# Designing a minibinder against minor capsid protein

Target, minor capsid protein: MKARVTVRFNGNFHKKRIKQAVKKSVEIVTIQAAKDSNKYIAKDTGATESSVWSASNFPLGRIVWSTKYAAAIYFGTQSLRRDKNPLASHLWFEVAKKNNLEKWLRITKNAIKSNL

Starting binder: MSEEEYLQKKLDKALKTLEKLIKAGLGVEPAVPFDEEDERLMKEYQEERRKEREKALKELEKALE

Modelled complex:
Amino acid sequence: MKARVTVRFNGNFHKKRIKQAVKKSVEIVTIQAAKDSNKYIAKDTGATESSVWSASNFPLGRIVWSTKYAAAIYFGTQSLRRDKNPLASHLWFEVAKKNNLEKWLRITKNAIKSNL
Amino acid sequence: MSEEEYLQKKLDKALKTLEKLIKAGLGVEPAVPFDEEDERLMKEYQEERRKEREKALKELEKALE
């Protein structure tokens, strides 16, 4: 076996820690964004809200609602009902972003600091 | 430059880039398309956001190098 000595560079180590902290912060804020968005989804059985947890890829910053009619209600080609959720909206992620952007930025900063 | 100053500068740059990513809307992909009209609307929505998101992600990776 060739002597593969591990070479540790302080600069490389610190860059790796920052990169890992950033990746974790993306996951944390993306989960929070999904939670905040669910507040604006038209309530029926709750299936659309629940689908976000299995269909998404939070470490990659990806949020997906995967029920059959989710796109139609999201884009407004199918009407929505507000009788069970008076906050329901089309484009519910965009509504959540408008209402929570400063919170999401604060959560991101705190998550990076916590994971350094 | 001290090690602490170096790390603070890297952190500040990463935070600024993450702000751009969040403002670009993260990678939201609402719904499996139900019909052709929804598929078109979803593709248009996703394409616009995907461009901004991928640009922000590339800037983030560069900032972390």

All structures and changes in binding here are predicted, not measured.

## Step 1

Problem: Binder loop residue Gly25 grazes target Phe93 and Lys97, while Leu64, in helix 2, rests against target Ile18, Lys19 and Val22. Do Gly25 to Glu and Leu64 to Gln make a stronger predicted binder?

Solution: No, a weaker one, so the starting design remains the running best. The variant cannot be placed reliably on the target. Crowding the loop or making a hydrophobic contact polar could be responsible.

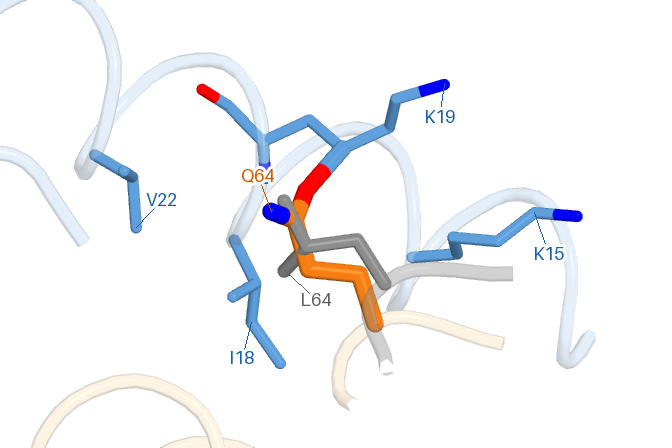
Leu64 to Gln beside target Lys15, Ile18, Lys19 and Val22, with the old side chain gray, the new one orange and target residues blue. In every panel, a dashed line is a polar contact in that particular model; only those that persist from model to model count as bonds in the text.

## Step 2

Problem: Binder loop residue Val32 touches target Ser66. Would Val32 to Gly disrupt predicted binding?

Solution: No, it enhances predicted binding and is kept. Gly32 only brushes target Thr67 and Lys68. Binder Ala31 gains a backbone hydrogen bond to target Ala71, while binder Arg53 loses its bond to target Leu60. Glycine's flexibility may let the loop settle better.

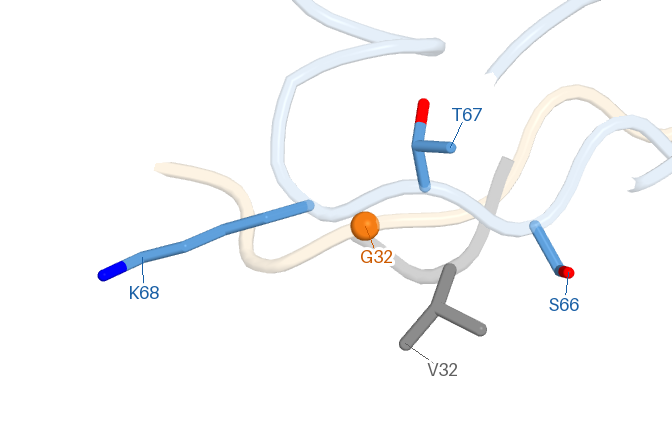
Val32 to Gly beside target Ser66, Thr67 and Lys68.

## Step 3

Problem: Pro30, in the binder's strand, contacts target Ala70, Ala71, Tyr74 and Phe75; Ser2, in helix 1, has no lasting contact. What's the verdict on Ser2 to Gln with Pro30 to Met?

Solution: Favourable: predicted binding improves, and both substitutions are kept. Met30 trades target Phe75 for Trp65 and Trp92, suggesting that a long, flexible hydrophobic side chain suits this aromatic pocket.

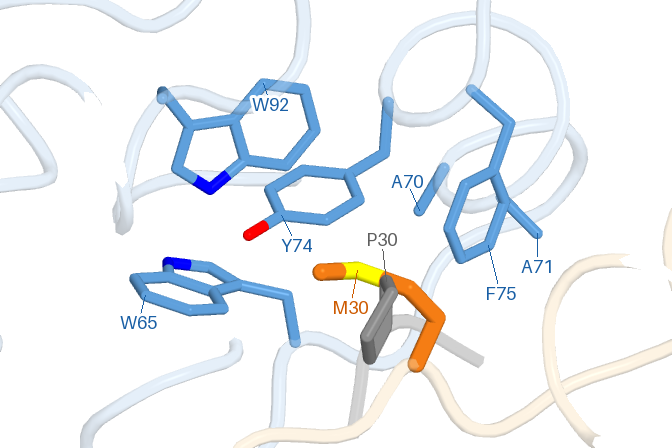
Pro30 to Met among target Trp65, Tyr74, Phe75 and Trp92.

## Step 4

Problem: Binder loop residue Leu26 leans on target Phe93. Is the Leu26 to Phe variant a stronger predicted binder?

Solution: No, it is expected to bind about as well, and is not kept. The ring also reaches target Val29, Thr30, Ala33, Gly61, Ile63 and Trp104, so the contacts do not explain the lack of gain.

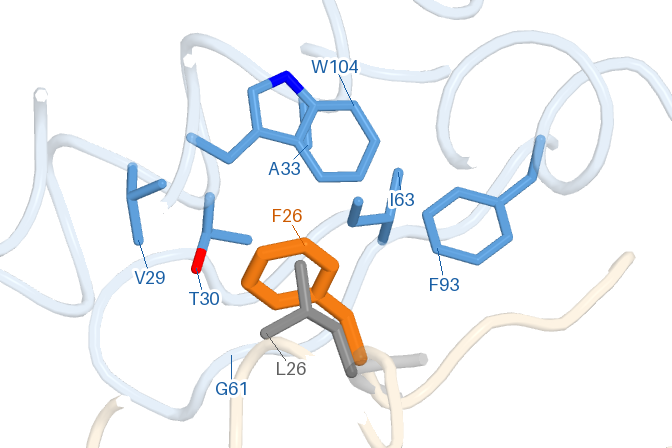
Leu26 to Phe among target Val29, Ile63, Phe93 and Trp104.

## Step 5

Problem: Glu29, in the binder's strand, pairs with the backbone of target Ile63 and Trp65, touches Val64 and forms a salt bridge with Arg62. Binder loop residue Ala31 meets target Trp65 and Ser66; Lys16, in helix 1, has no steady partner. Would Lys16 to Glu, Glu29 to Val and Ala31 to Ile disrupt modelled binding?

Solution: Yes, modelled binding weakens, and the running best stands. Backbone pairing survives and Ile31 adds target Val64, but the salt bridge disappears, a plausible cost.

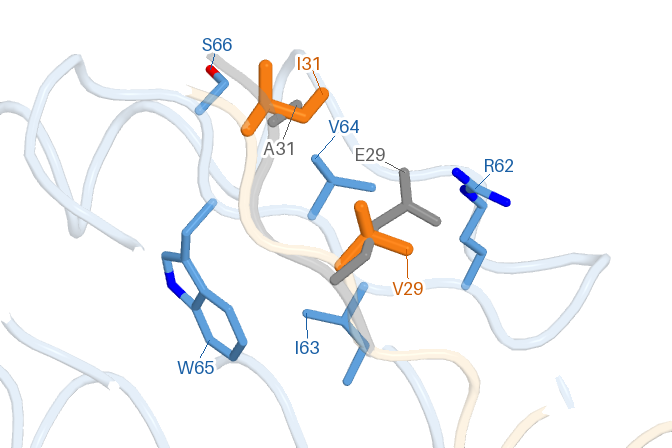
Glu29 to Val and Ala31 to Ile along target Arg62 through Ser66.

## Step 6

Problem: Binder Leu26 touches target Phe93, and binder Glu29 bridges to target Arg62. What's the verdict on Leu26 to Ala with Glu29 to Trp?

Solution: Unfavourable, with far weaker predicted binding; neither is kept. Ala26 merely skims target Gly61 and Ile63, and Trp29 lies against Arg62 without balancing its charge. Lost packing and lost charge pairing may both contribute.

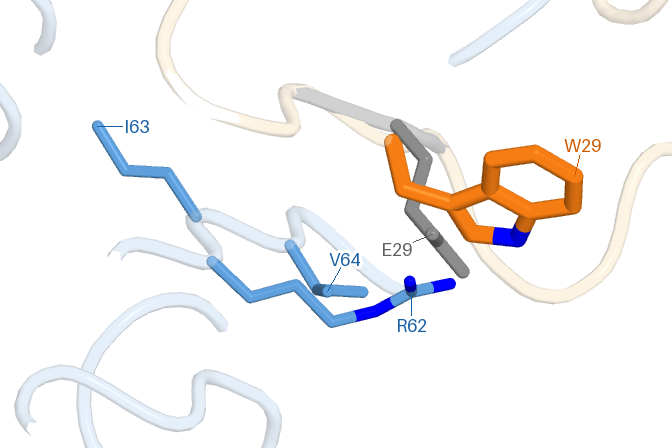
Glu29 to Trp beside target Arg62, Ile63 and Val64.

## Step 7

Problem: Binder Leu26 meets target Phe93, Met30 fills the aromatic pocket, and the binder's terminal Glu65 makes a backbone hydrogen bond to target Lys15. Do Leu26 to Met, Met30 to Ile and Glu65 to Lys strengthen predicted binding?

Solution: No, predicted binding weakens, and all are dropped. Met26 adds target Val29, Ile63 and Trp104, but Ile30 misses target Trp92 and Lys65 loses the hydrogen bond. Isoleucine may be too short for the pocket.

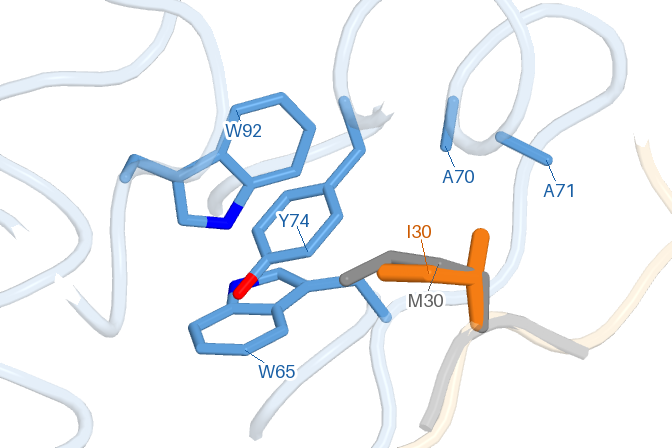
Met30 to Ile among target Trp65, Tyr74 and Trp92.

## Step 8

Problem: In binder helix 1, Leu18 touches target Val22 and Thr108, while Lys23 meets target Lys97 and Leu101. Would Leu18 to Ile with Lys23 to Trp disrupt computed binding?

Solution: Yes, computed binding falls sharply, and the running best stands. Trp23 keeps the same partners, but Ile18 loses target Val22, and binder Ile22 loses target Val29, Leu105 and Thr108. The helix probably sits less snugly.

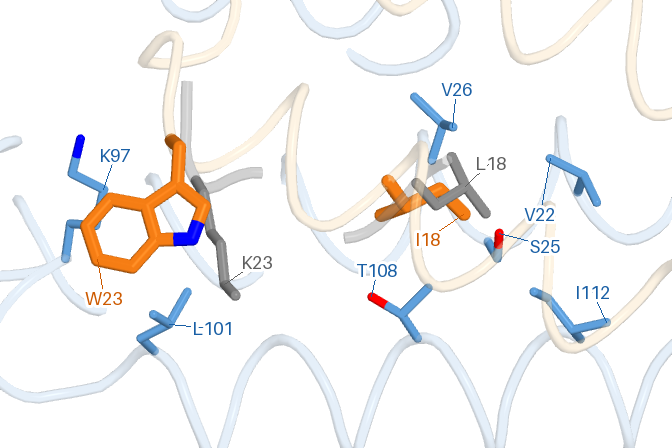
Leu18 to Ile and Lys23 to Trp near target Val22, Lys97, Leu101 and Thr108.

## Step 9

Problem: In binder helix 2, Leu41 touches target Phe75, and Leu64 meets target Ile18, Lys19 and Val22; binder Gln2 has no stable contact. What's the verdict on Gln2 to His, Leu41 to Pro and Leu64 to Tyr?

Solution: Unfavourable, with much weaker predicted binding; none is kept. Tyr64 retains leucine's partners and His2 stays free, but Pro41 leaves Phe75. Proline may also distort the helix, since nearby binder Glu37 and Asp38 lose contacts.

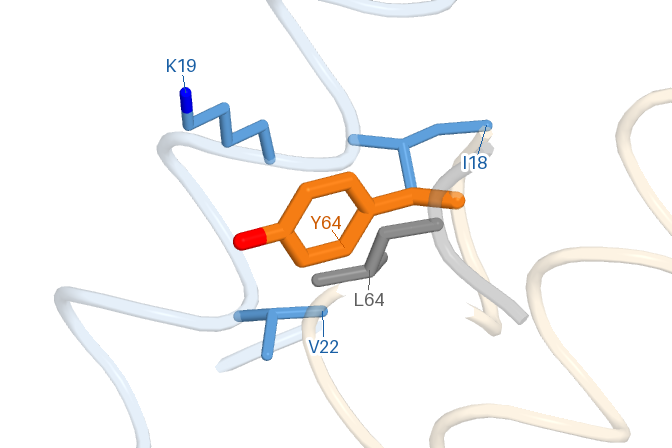
Leu64 to Tyr beside target Ile18, Lys19 and Val22.

## Step 10

Problem: In binder helix 1, Leu18 contacts target Val22 and Thr108, and Glu19 lies against target Leu105. Do Leu18 to Phe and Glu19 to His make a stronger predicted binder?

Solution: No, a weaker one, so both are dropped. Phe18 adds target Ser25, Val26 and Ile112, and His19 keeps Leu105, yet binder Ile22 loses target Thr108. The bulkier ring may nudge the helix outward.

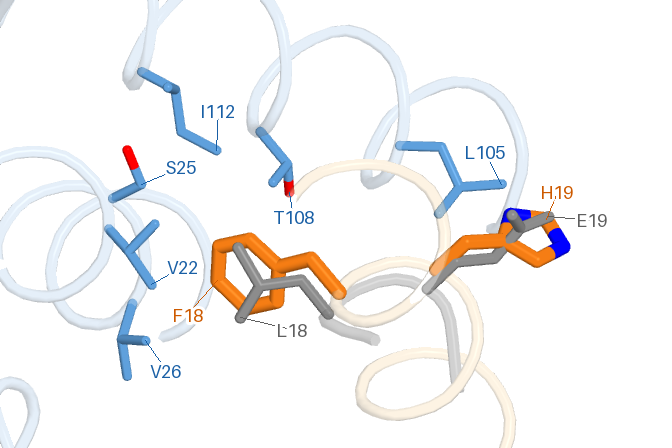
Leu18 to Phe and Glu19 to His near target Val22, Val26, Leu105 and Thr108.

## Step 11

Problem: Binder Met30 reaches target Trp65 and Trp92 in the aromatic pocket. Would reverting Met30 to Pro disrupt predicted binding?

Solution: Yes, predicted binding suffers, so methionine stays. Proline regains target Phe75 but loses Trp65, Ala70 and Trp92, and binder Glu29 loses its backbone bond to Trp65. This lone substitution supports methionine as the source of the gain in step 3.

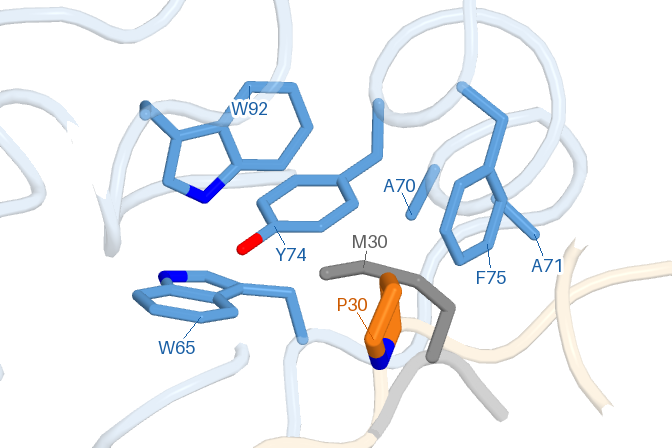
Met30 to Pro among target Trp65, Tyr74, Phe75 and Trp92.

## Step 12

Problem: Ile22, in binder helix 1, contacts target Val29, Trp104, Leu105 and Thr108. Binder Leu26 touches target Phe93, and Met42, in helix 2, meets target Phe75. What's the verdict on Ile22 to Val, Leu26 to Phe and Met42 to Asp?

Solution: Favourable: modelled binding improves, and all are kept. Binder Val22 gives up target Val29 and Thr108, Phe26 makes its step 4 contacts, including Val29, and Asp42 still touches Phe75. Phe26 alone is neutral, so valine may make room for the ring, though Asp42 could also contribute.

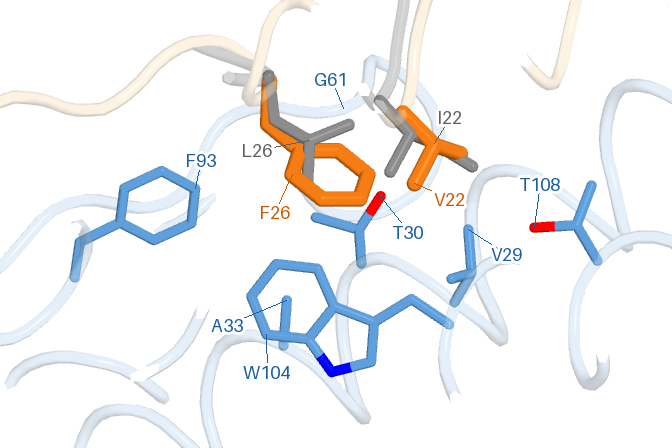
Leu26 to Phe and Ile22 to Val among target Val29, Phe93, Trp104 and Thr108.

## Step 13

Problem: Along the binder's strand and following loop, Val28 touches target Phe93, Glu29 bridges to target Arg62, and Pro33 meets target Lys68. Do Val28 to Met, Glu29 to Tyr and Pro33 to Gln strengthen predicted binding?

Solution: No, predicted binding weakens, and the running best stands. Met28 adds target Ile63 and Trp65, and Gln33 keeps Lys68. Losing the salt bridge is again a likely cause, although Glu29 is not changed alone.

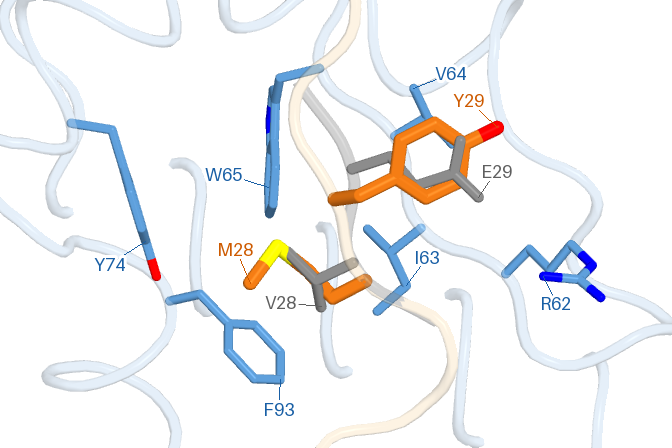
Glu29 to Tyr and Val28 to Met beside target Arg62, Ile63, Trp65 and Phe93.

## Step 14

Problem: In binder helix 1, Leu15 touches target Lys109 and Ile112, while Lys16 lacks a steady partner. Would Leu15 to Ile with Lys16 to Glu disrupt computed binding?

Solution: No, computed binding improves, and both are kept. Ile15 retains only Ile112, Glu16 stays free, and binder Leu18 gains target Val26. The helix may seat better, but the contacts do not show which substitution helps.

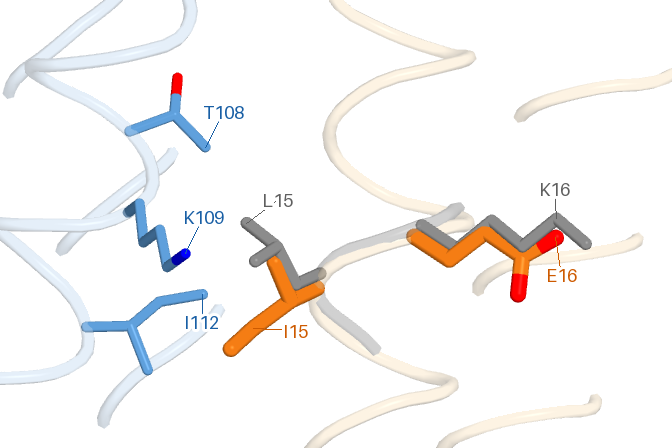
Leu15 to Ile and Lys16 to Glu near target Thr108, Lys109 and Ile112.

## Step 15

Problem: In binder helix 1, Leu11 contacts target Ile18 and Leu116, and Glu19 meets target Leu105. What's the verdict on Leu11 to Phe with Glu19 to Ala?

Solution: Unfavourable, with far weaker predicted binding; neither is kept. Phe11 trades target Ile18 for Ile112 and Lys113, Ala19 scarcely reaches Leu105, and binder Leu18 loses target Val26. Both substitutions may loosen the helix's fit.

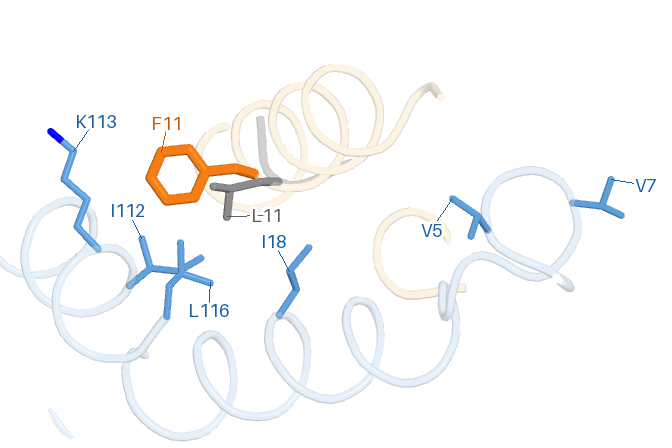
Leu11 to Phe among target Ile18, Ile112, Lys113 and Leu116.

## Step 16

Problem: Binder Leu11 spans target Ile18 and Leu116. Does Leu11 to Phe alone make a stronger predicted binder?

Solution: No, a weaker one, so leucine stays. The ring trades target Ile18 for Ile112, and binder Leu18 again loses target Val26, perhaps through crowding. The steeper drop in step 15 suggests that removing Glu19 carries its own cost.

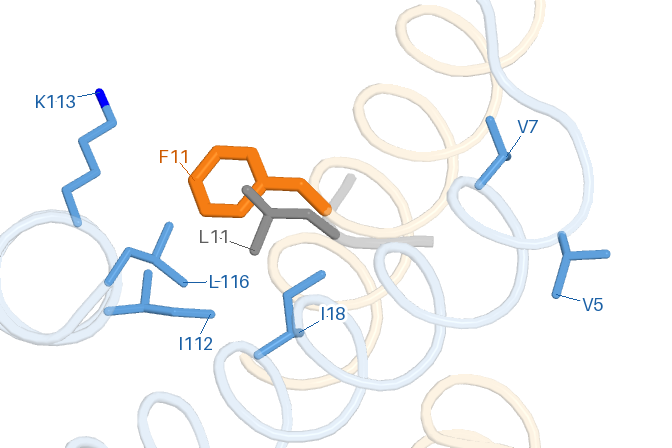
Leu11 to Phe beside target Ile18, Ile112 and Leu116.

## What this target wants

The overall best comes from step 14, also carries the substitutions of steps 2, 3 and 12, and is predicted to bind far better than the start.

Final binder: MQEEEYLQKKLDKAIETLEKLVKAGFGVEMAGPFDEEDERLDKEYQEERRKEREKALKELEKALE

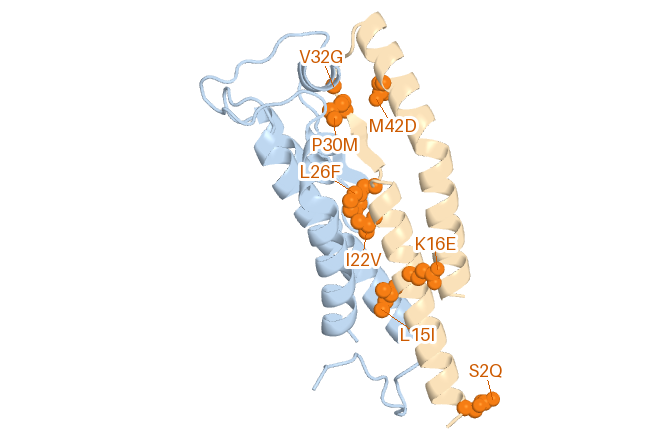
The final complex, with the target pale blue, the binder pale orange and side chains that differ from the start as orange spheres.

The predictions favour a binder strand paired with the backbone of target Gly61, Ile63 and Trp65, with glutamate at 29 facing target Arg62, methionine at 30 reaching the aromatic pocket, and glycine at 32 in the following loop. Phenylalanine at 26 is favoured in combination with binder Val22 and Asp42.

Along helix 1, they favour moderate aliphatic side chains (Leu11, Ile15, Leu18 and Val22) alongside Glu19. In helix 2, the best design keeps Leu41 on target Phe75 and Leu64 on target Lys19 and Val22. Its polar links, from Asp38 to target Thr77 and from Tyr45 and Arg49 to target Glu94, remain untested.

The predictions disfavour phenylalanine at binder position 11 and proline at 30. Combined substitutions also caution against removing the charge at 29, shrinking 19 or 26 to alanine, reshaping Leu18, and putting proline within helix 2. Extra contacts alone do not ensure stronger predicted binding.